Nanobody designs against bacterial thioredoxin

The target is bacterial thioredoxin: MGAVAELTGASFEQDVLKSEVPVLVDFWAPWCGPCRHIAPVVEELALENGESVKVAKVNIDDHPGIAESYGISSIPTLMVFKAGDVVERLVGVQPKQRMQEVLDAAKG

The starting nanobody, numbered sequentially like the target: QVQLVESGGGLVRTGGSLRLSCAASGSISSSSLMKWYRQAPGLQREWIATIRSKRLIFYASSVEGRFTGSRENEETVYLYLNNLEPEDTAVYYCEVYERKTEDSYWGQGTQVTVSS

Modelled complex:
């Protein structure tokens, strides 16, 4: 019920790669404490940015193929997709302001 | 009934390296995750790495680049600790997590002490 869509292998192409707006993707796992610490902040970003961006998450424990395809070896990792391309990668816990800055850049 | 034994800990100087081992005995399914944690004195246990397979290894950002995990087989994993700092002093624990049953099995830990 959060504003952050949970992606599957089936939905990743349509909802991220083919998105008409930038997509922030949170790569996470349930056993990752720092991942759980940033989750509320990622949710706030989703609510505050409206339809100008999409915010989604991938549980790398359930979808290891997606993680492998993007070379994810450290979590949390946030990636910003624009027109199917990765335009930013933020590794580790990041301040909300930094996340917002990369989203703002992707809109433009 | 999985039993885990960590080994390879010890006293090392700042900048040194160690290889930790975790060996499991008993029934381990191929879907299990072998994970590394550490607990420094007075702090909560901290997740540091998950070794899902020989190719799929995930790290906490605090240790990426310095620590490297590997999996020899379904029952044995390693953690290579490089460029150690005093802040890495902790008891290092291995966990086997069975995803289907959500059961966890823990070793007794191996002490790593990093001196200046």
């Amino acid at each position: 019920m959060g504003a952050v869509a949970e992606l599957t292998g089936a939905s990743f192409e349509q909802d991220v790669l083919k998105s008409e707006v930038p997509v922030l993707v949170d790569f996470w796992a349930p056993w990752c404490g720092p991942c759980r610490h940033i989750a509320p902040v990622v949710e706030e970003l989703a609510l505050e940015n409206g339809e100008s961006v999409k915010v989604a998450k991938v549980n790398i424990d359930d979808h290891p193929g997606i993680a492998e395809s993007y070379g994810i070896s450290s979590i949390p990792t946030l990636m910003v997709f624009k027109a199917g391309d990765v335009v930013e990668r933020l590794v580790g816990v990041q301040p909300k302001q930094r996340m917002q800055e990369v989203l703002d850049a992707a809109k433009g | 009934q999985v039993q885990l034994v960590e080994s390879g800990g010890g006293l090392v100087r700042t900048g040194g390296s160690l290889r930790l081992s975790c060996a499991a005995s008993g029934s381990i399914s191929s879907s299990s995750l072998m994970k590394w944690y550490r607990q420094a004195p007075g702090l909560q246990r901290e997740w540091i790495a998950t070794i899902r397979s020989k190719r799929l290894i995930f790290y906490a950002s605090s240790v990426e680049g310095r620590f490297t995990g590997s999996r020899e087989n379904e029952e044995t994993v390693y953690l290579y600790l490089n460029n150690l700092e005093p802040e890495d002093t902790a008891v290092y624990y291995c966990e086997v997590y069975e995803r289907k049953t959500e059961d966890s099995y823990w070793g007794q830990g191996t002490q790593v002490t990093v001196s200046s």

All structures and binding effects described here come from computation, not experiment.

The first design makes I57->V and Y59->E in the nanobody's CDR2. I57 only grazes target S73, while Y59 hydrogen-bonds through its backbone to target S73, S74 and I75. The pair comes out far behind the start in the prediction, and the model cannot place it reliably. Glutamate could make the same backbone bonds, so the tyrosine ring may help hold this segment in shape, though I57->V could also contribute.

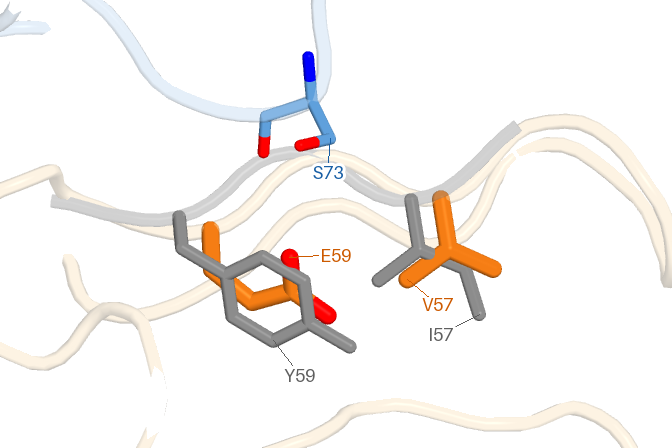
Y59->E and I57->V near target S73, with old side chains gray, new ones orange and target residues blue. Each close-up shows one of several predicted models, with close polar atoms joined by dashes; the text counts only contacts that most of the models share.

Next come K35->R in CDR1 and R52->K in CDR2. K35 lies against target W31, and R52 touches target P64 while gripping D61 with a salt bridge and a bond to its backbone. This design ranks far lower than the incumbent, still the starting sequence, and has no dependable pose. Both swaps preserve charge, so side-chain shape or hydrogen-bond geometry probably matters at one or both positions.

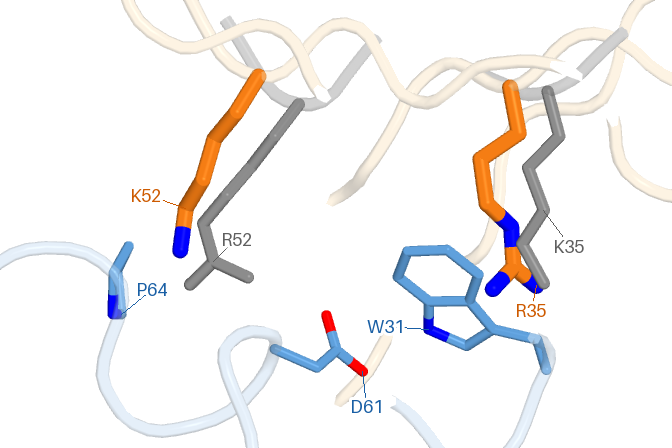
R52->K and K35->R with target W31, D61 and P64.

I57->L and Y59->V change the light contact with target S73 and the residue whose backbone pairs with S73 and I75. By the model, the result is less likely to bind, and its placement is uncertain. Valine suits an extended backbone but, like glutamate, lacks the ring, which fits a supporting role for Y59 without isolating it.

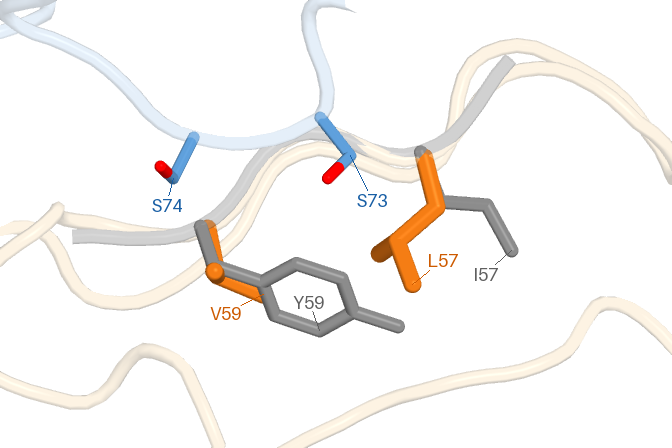
Y59->V and I57->L beside target S73 and S74.

The following design combines L56->Y with Y59->E. L56, in CDR2, rests on P64 and E68 of a target helix, and Y59 bonds to the target's S73–I75 loop. The prediction puts it far behind, with no trustworthy complex. Tyrosine may be too bulky against the helix, but losing Y59 could be explanation enough.

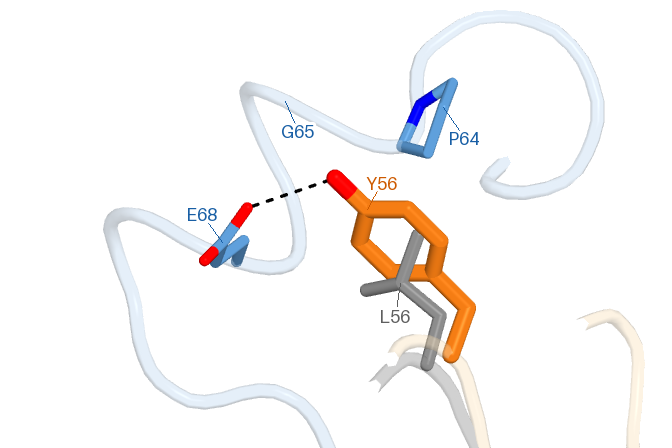
L56->Y with target P64, G65 and E68.

L56->Y now appears with I57->F, placing aromatics where leucine meets target P64 and E68 and isoleucine brushes S73. It ranks far lower, and no clear binding mode emerges. Since Y59 is intact, the trouble lies with these two mutations, perhaps because adjacent rings crowd CDR2.

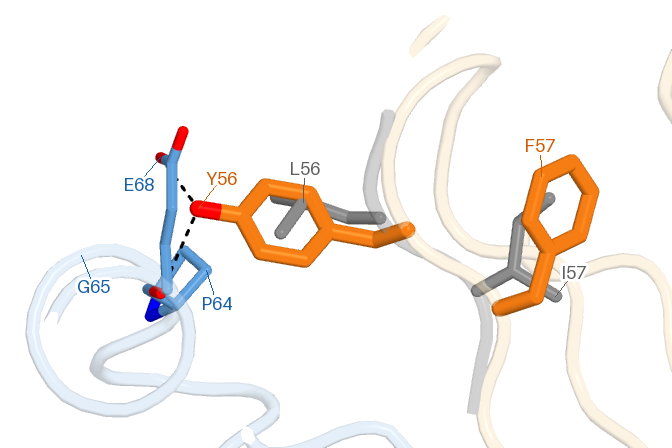
L56->Y and I57->F near target P64, G65 and E68.

R55->Y and Y59->V replace a CDR2 arginine salt-bridged to target E68 and the tyrosine alongside target S73–I75. The model finds this design much less likely to bind and cannot settle its position. The drop is larger than when Y59->V accompanied I57->L, so giving up the charge pair may add a cost.

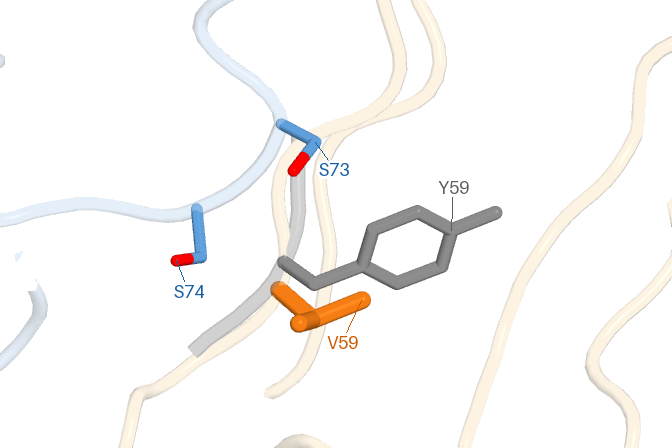
Y59->V beside target S73 and S74.

Also in CDR2 are T50->Y and F58->Y. T50 touches target W31, and F58 nestles among target W31, I60, A67 and I72. This combination falls far behind in the prediction, without a reliable pose. A ring may not fit in threonine's space, and an added hydroxyl at 58 could be costly in such nonpolar surroundings.

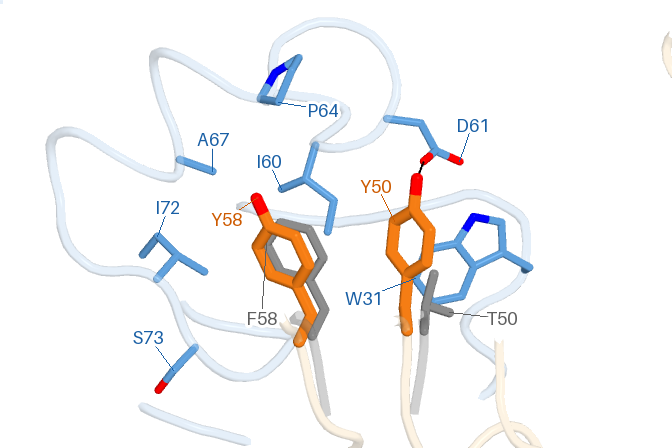
F58->Y and T50->Y with target W31, I60, D61, P64, A67, I72 and S73.

The next mutations are R52->F and, in CDR3, E102->K. R52 holds target D61 and touches P64, whereas E102 has no persistent contact. The design ranks higher and becomes the incumbent. F52 lies against target W31, I60, D61 and P64, and K102 forms a salt bridge with D62. The pose shifts: binder K35 takes up a salt bridge to D61, L33 reaches D61, and T50 hydrogen-bonds to W31. Binder W47 loses C32 and I75, and F58 loses A67. The ring probably suits this largely nonpolar patch while the lysines satisfy the nearby acids, but the credit cannot be divided between the two mutations.

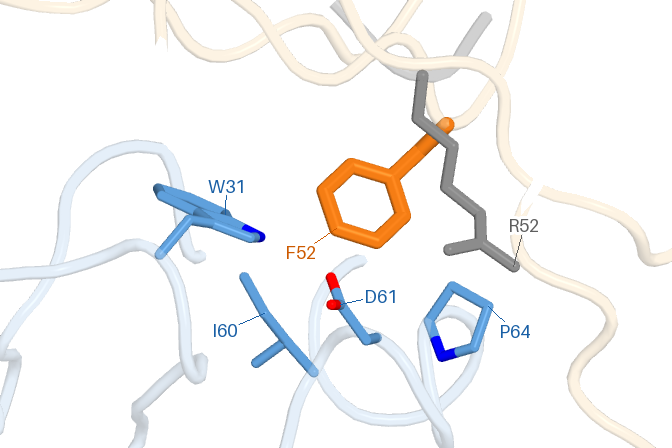
R52->F with target W31, I60, D61 and P64.

On that background, K35->A and F52->N alter the lysine contacting target W31 and D61 and the ring spanning W31 to P64. This design is much less likely to bind than the new incumbent, by the model, and cannot be placed with confidence. Both replacements are smaller, and plausibly leave W31 poorly covered and D61 short of a partner.

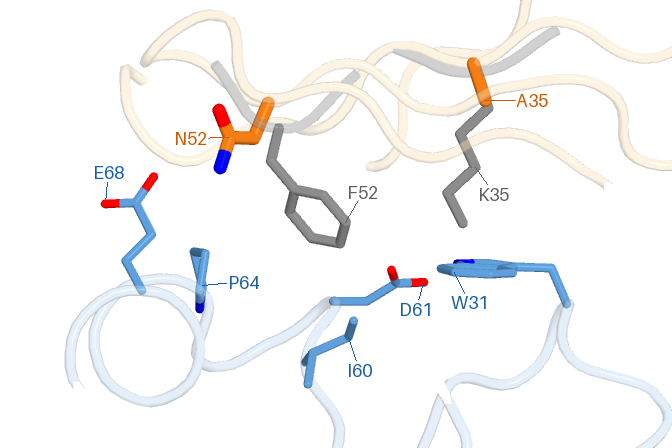
F52->N and K35->A, laid onto the earlier design's pose, with target W31, I60, D61, P64 and E68.

Another pairing is T50->N with F52->L. T50 touches and hydrogen-bonds to target W31, next to the patch covered by F52. It comes out far behind in the prediction, its pose unresolved. Leucine is hydrophobic and asparagine can hydrogen-bond, so the broad chemistry survives. The flat ring or the threonine's particular shape may be what counts.

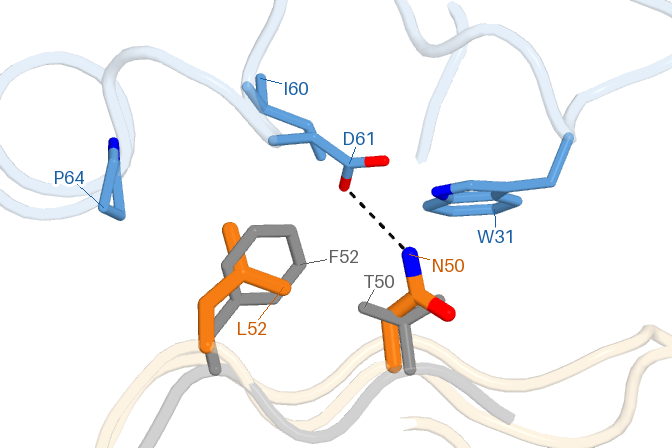
F52->L and T50->N with target W31, I60, D61 and P64.

Y97->E and K100->E both fall in CDR3. Y97 touches target D61 and hydrogen-bonds to D62, while K100 has no lasting contact. The design comes out far ahead in the prediction and takes over as incumbent, carrying F52 and K102 along. Neither glutamate makes a stable contact with the target. The pose moves again, restoring binder W47 to target C32 and I75 and bringing L56 against P64. The L33 and K35 contacts with D61 go, as does the T50 hydrogen bond to W31. These contacts do not really explain the gain, although a changed CDR3 might let the rest of the binding face seat better.

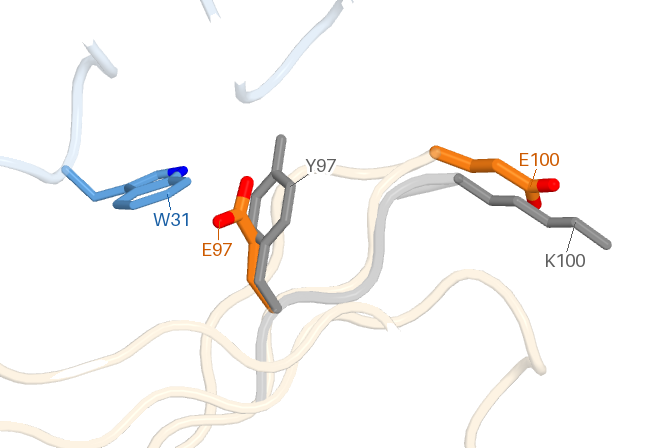
Y97->E and K100->E with target W31, the old binder laid onto the new pose.

S31->D in CDR1 and E97->L in CDR3 change two binder residues that have no regular contact with the target. The design ranks far lower, and the model offers no convincing complex. With no direct contact to lose, the cause is presumably indirect, perhaps loop conformation or charge.

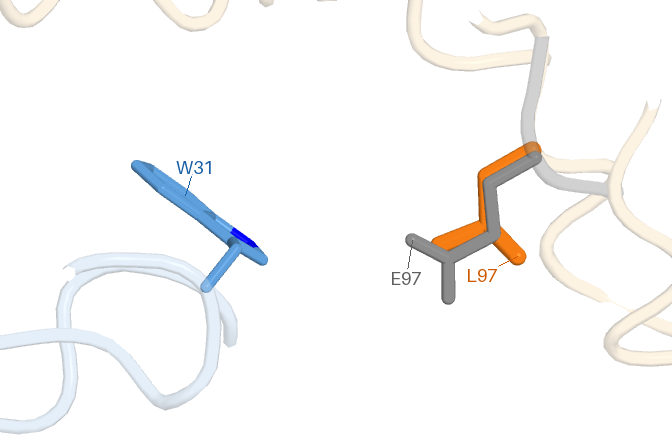
E97->L, laid onto the earlier design's pose, with target W31.

F52->R and E100->K restore two starting residues. In the incumbent, F52 lies on target W31 and P64, and E100 has no consistent partner. The prediction places this design behind. R52 recovers its bonds to D61 and touches P64, while K100 stays unengaged. Binder F58 trades P64 for W31, and Y59 gains a backbone bond to S74, but framework S61 loses its bond to S74 and its backbone pairing with I75. A recovered salt bridge therefore does not guarantee a higher rank. The ring may seat the binder better, though position 100 could share responsibility.

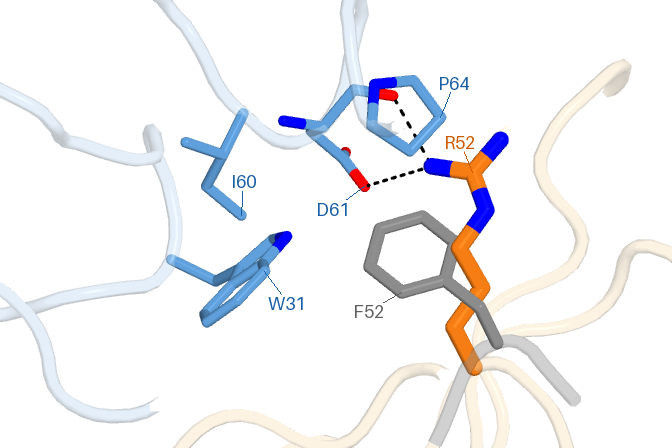
F52->R with target W31, I60, D61 and P64.

S31->D is now paired with L56->T. Binder S31 is out of steady contact, and L56 leans on target P64 and E68. The design ranks about level, so the incumbent stays. D31 finds no partner, and T56 gives up P64 but touches and hydrogen-bonds to E68, apparently an even trade. Because D31 is tolerated here, E97->L looks the likelier cause of the earlier drop.

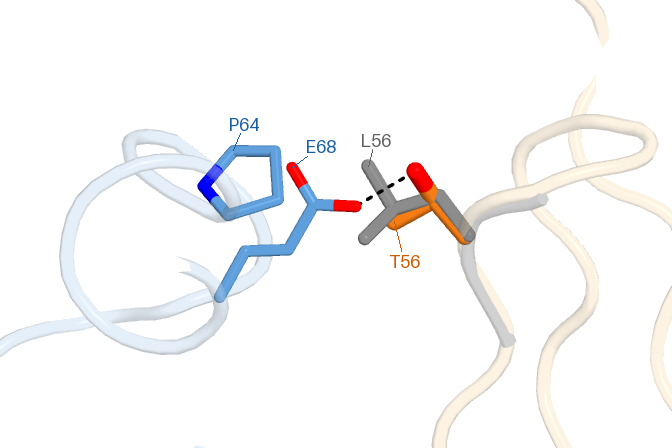
L56->T with target P64 and E68.

R55->L and R99->K replace two arginines. R55 by now only skims target E68, while R99, in CDR3, salt-bridges to target D61 and hydrogen-bonds to its backbone. By the model, this design is less likely to bind. L55 skims E68 much as before, but K99 holds no stable contact. That points toward position 99, where lysine probably lacks the guanidinium's ability to engage side chain and backbone together.

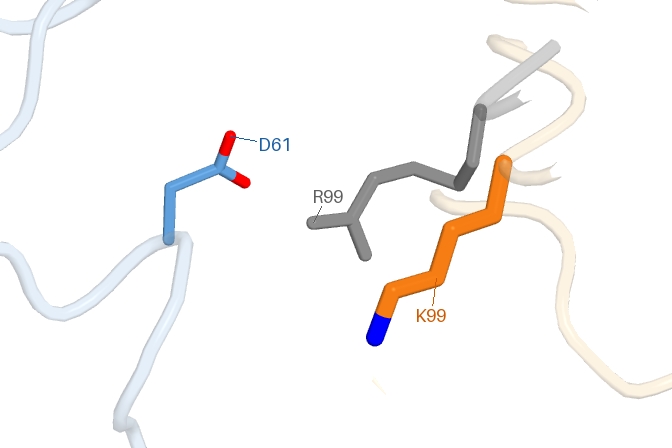
R99->K with target D61.

K35->Y and R99->N change the lysine against target W31 and the arginine holding D61. The design ranks far lower. Y35 still meets W31, but the short, neutral N99 loses D61. This again suggests that arginine matters at 99, and the bulk or lost charge at 35 may deepen the fall.

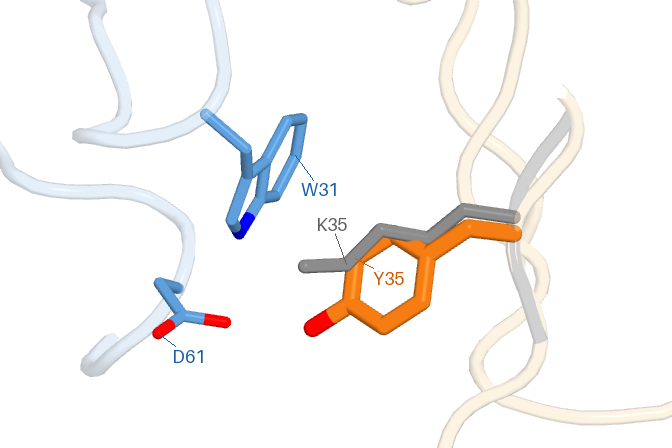
K35->Y with target W31 and D61.

The best design overall carries R52->F, Y97->E, K100->E and E102->K. It comes out far ahead of the start in the prediction, with a confidently modelled interface.

Its sequence is: QVQLVESGGGLVRTGGSLRLSCAASGSISSSSLMKWYRQAPGLQREWIATIFSKRLIFYASSVEGRFTGSRENEETVYLYLNNLEPEDTAVYYCEVEERETKDSYWGQGTQVTVSS

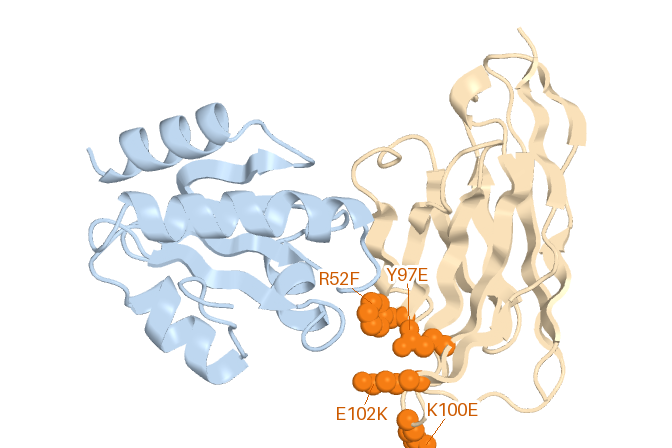
The whole final complex, target pale blue and binder pale orange, with side chains that differ from the start as orange spheres.

The predictions favor a binder that covers the target's nonpolar surface around W31 and P64 and anchors the edges with polar bonds. Binder K35, W47, T50 and F52 surround W31, and F58 lies on target I60, P64, A67 and S73. Phenylalanine is the favored residue at 52 and 58, and leucine or threonine serves at 56, against target E68. The backbones of binder Y59 and S61 pair with the target's S73–I75 loop, helped by side-chain bonds from S61 and E64. Target D61 is best met by arginine at 99. Glutamates at 97 and 100 and lysine at 102 belong to the favored combination, though none keeps a steady contact in the final model.

Since every mutation came in a pair, the warnings are provisional. The predictions disfavor replacing K35, T50, Y59 or R99, adding bulky rings at 50, 56 or 57, and putting leucine at 97. Even conservative swaps at this interface deserve caution, because matching charge or hydrophobicity often fails to preserve the predicted fit.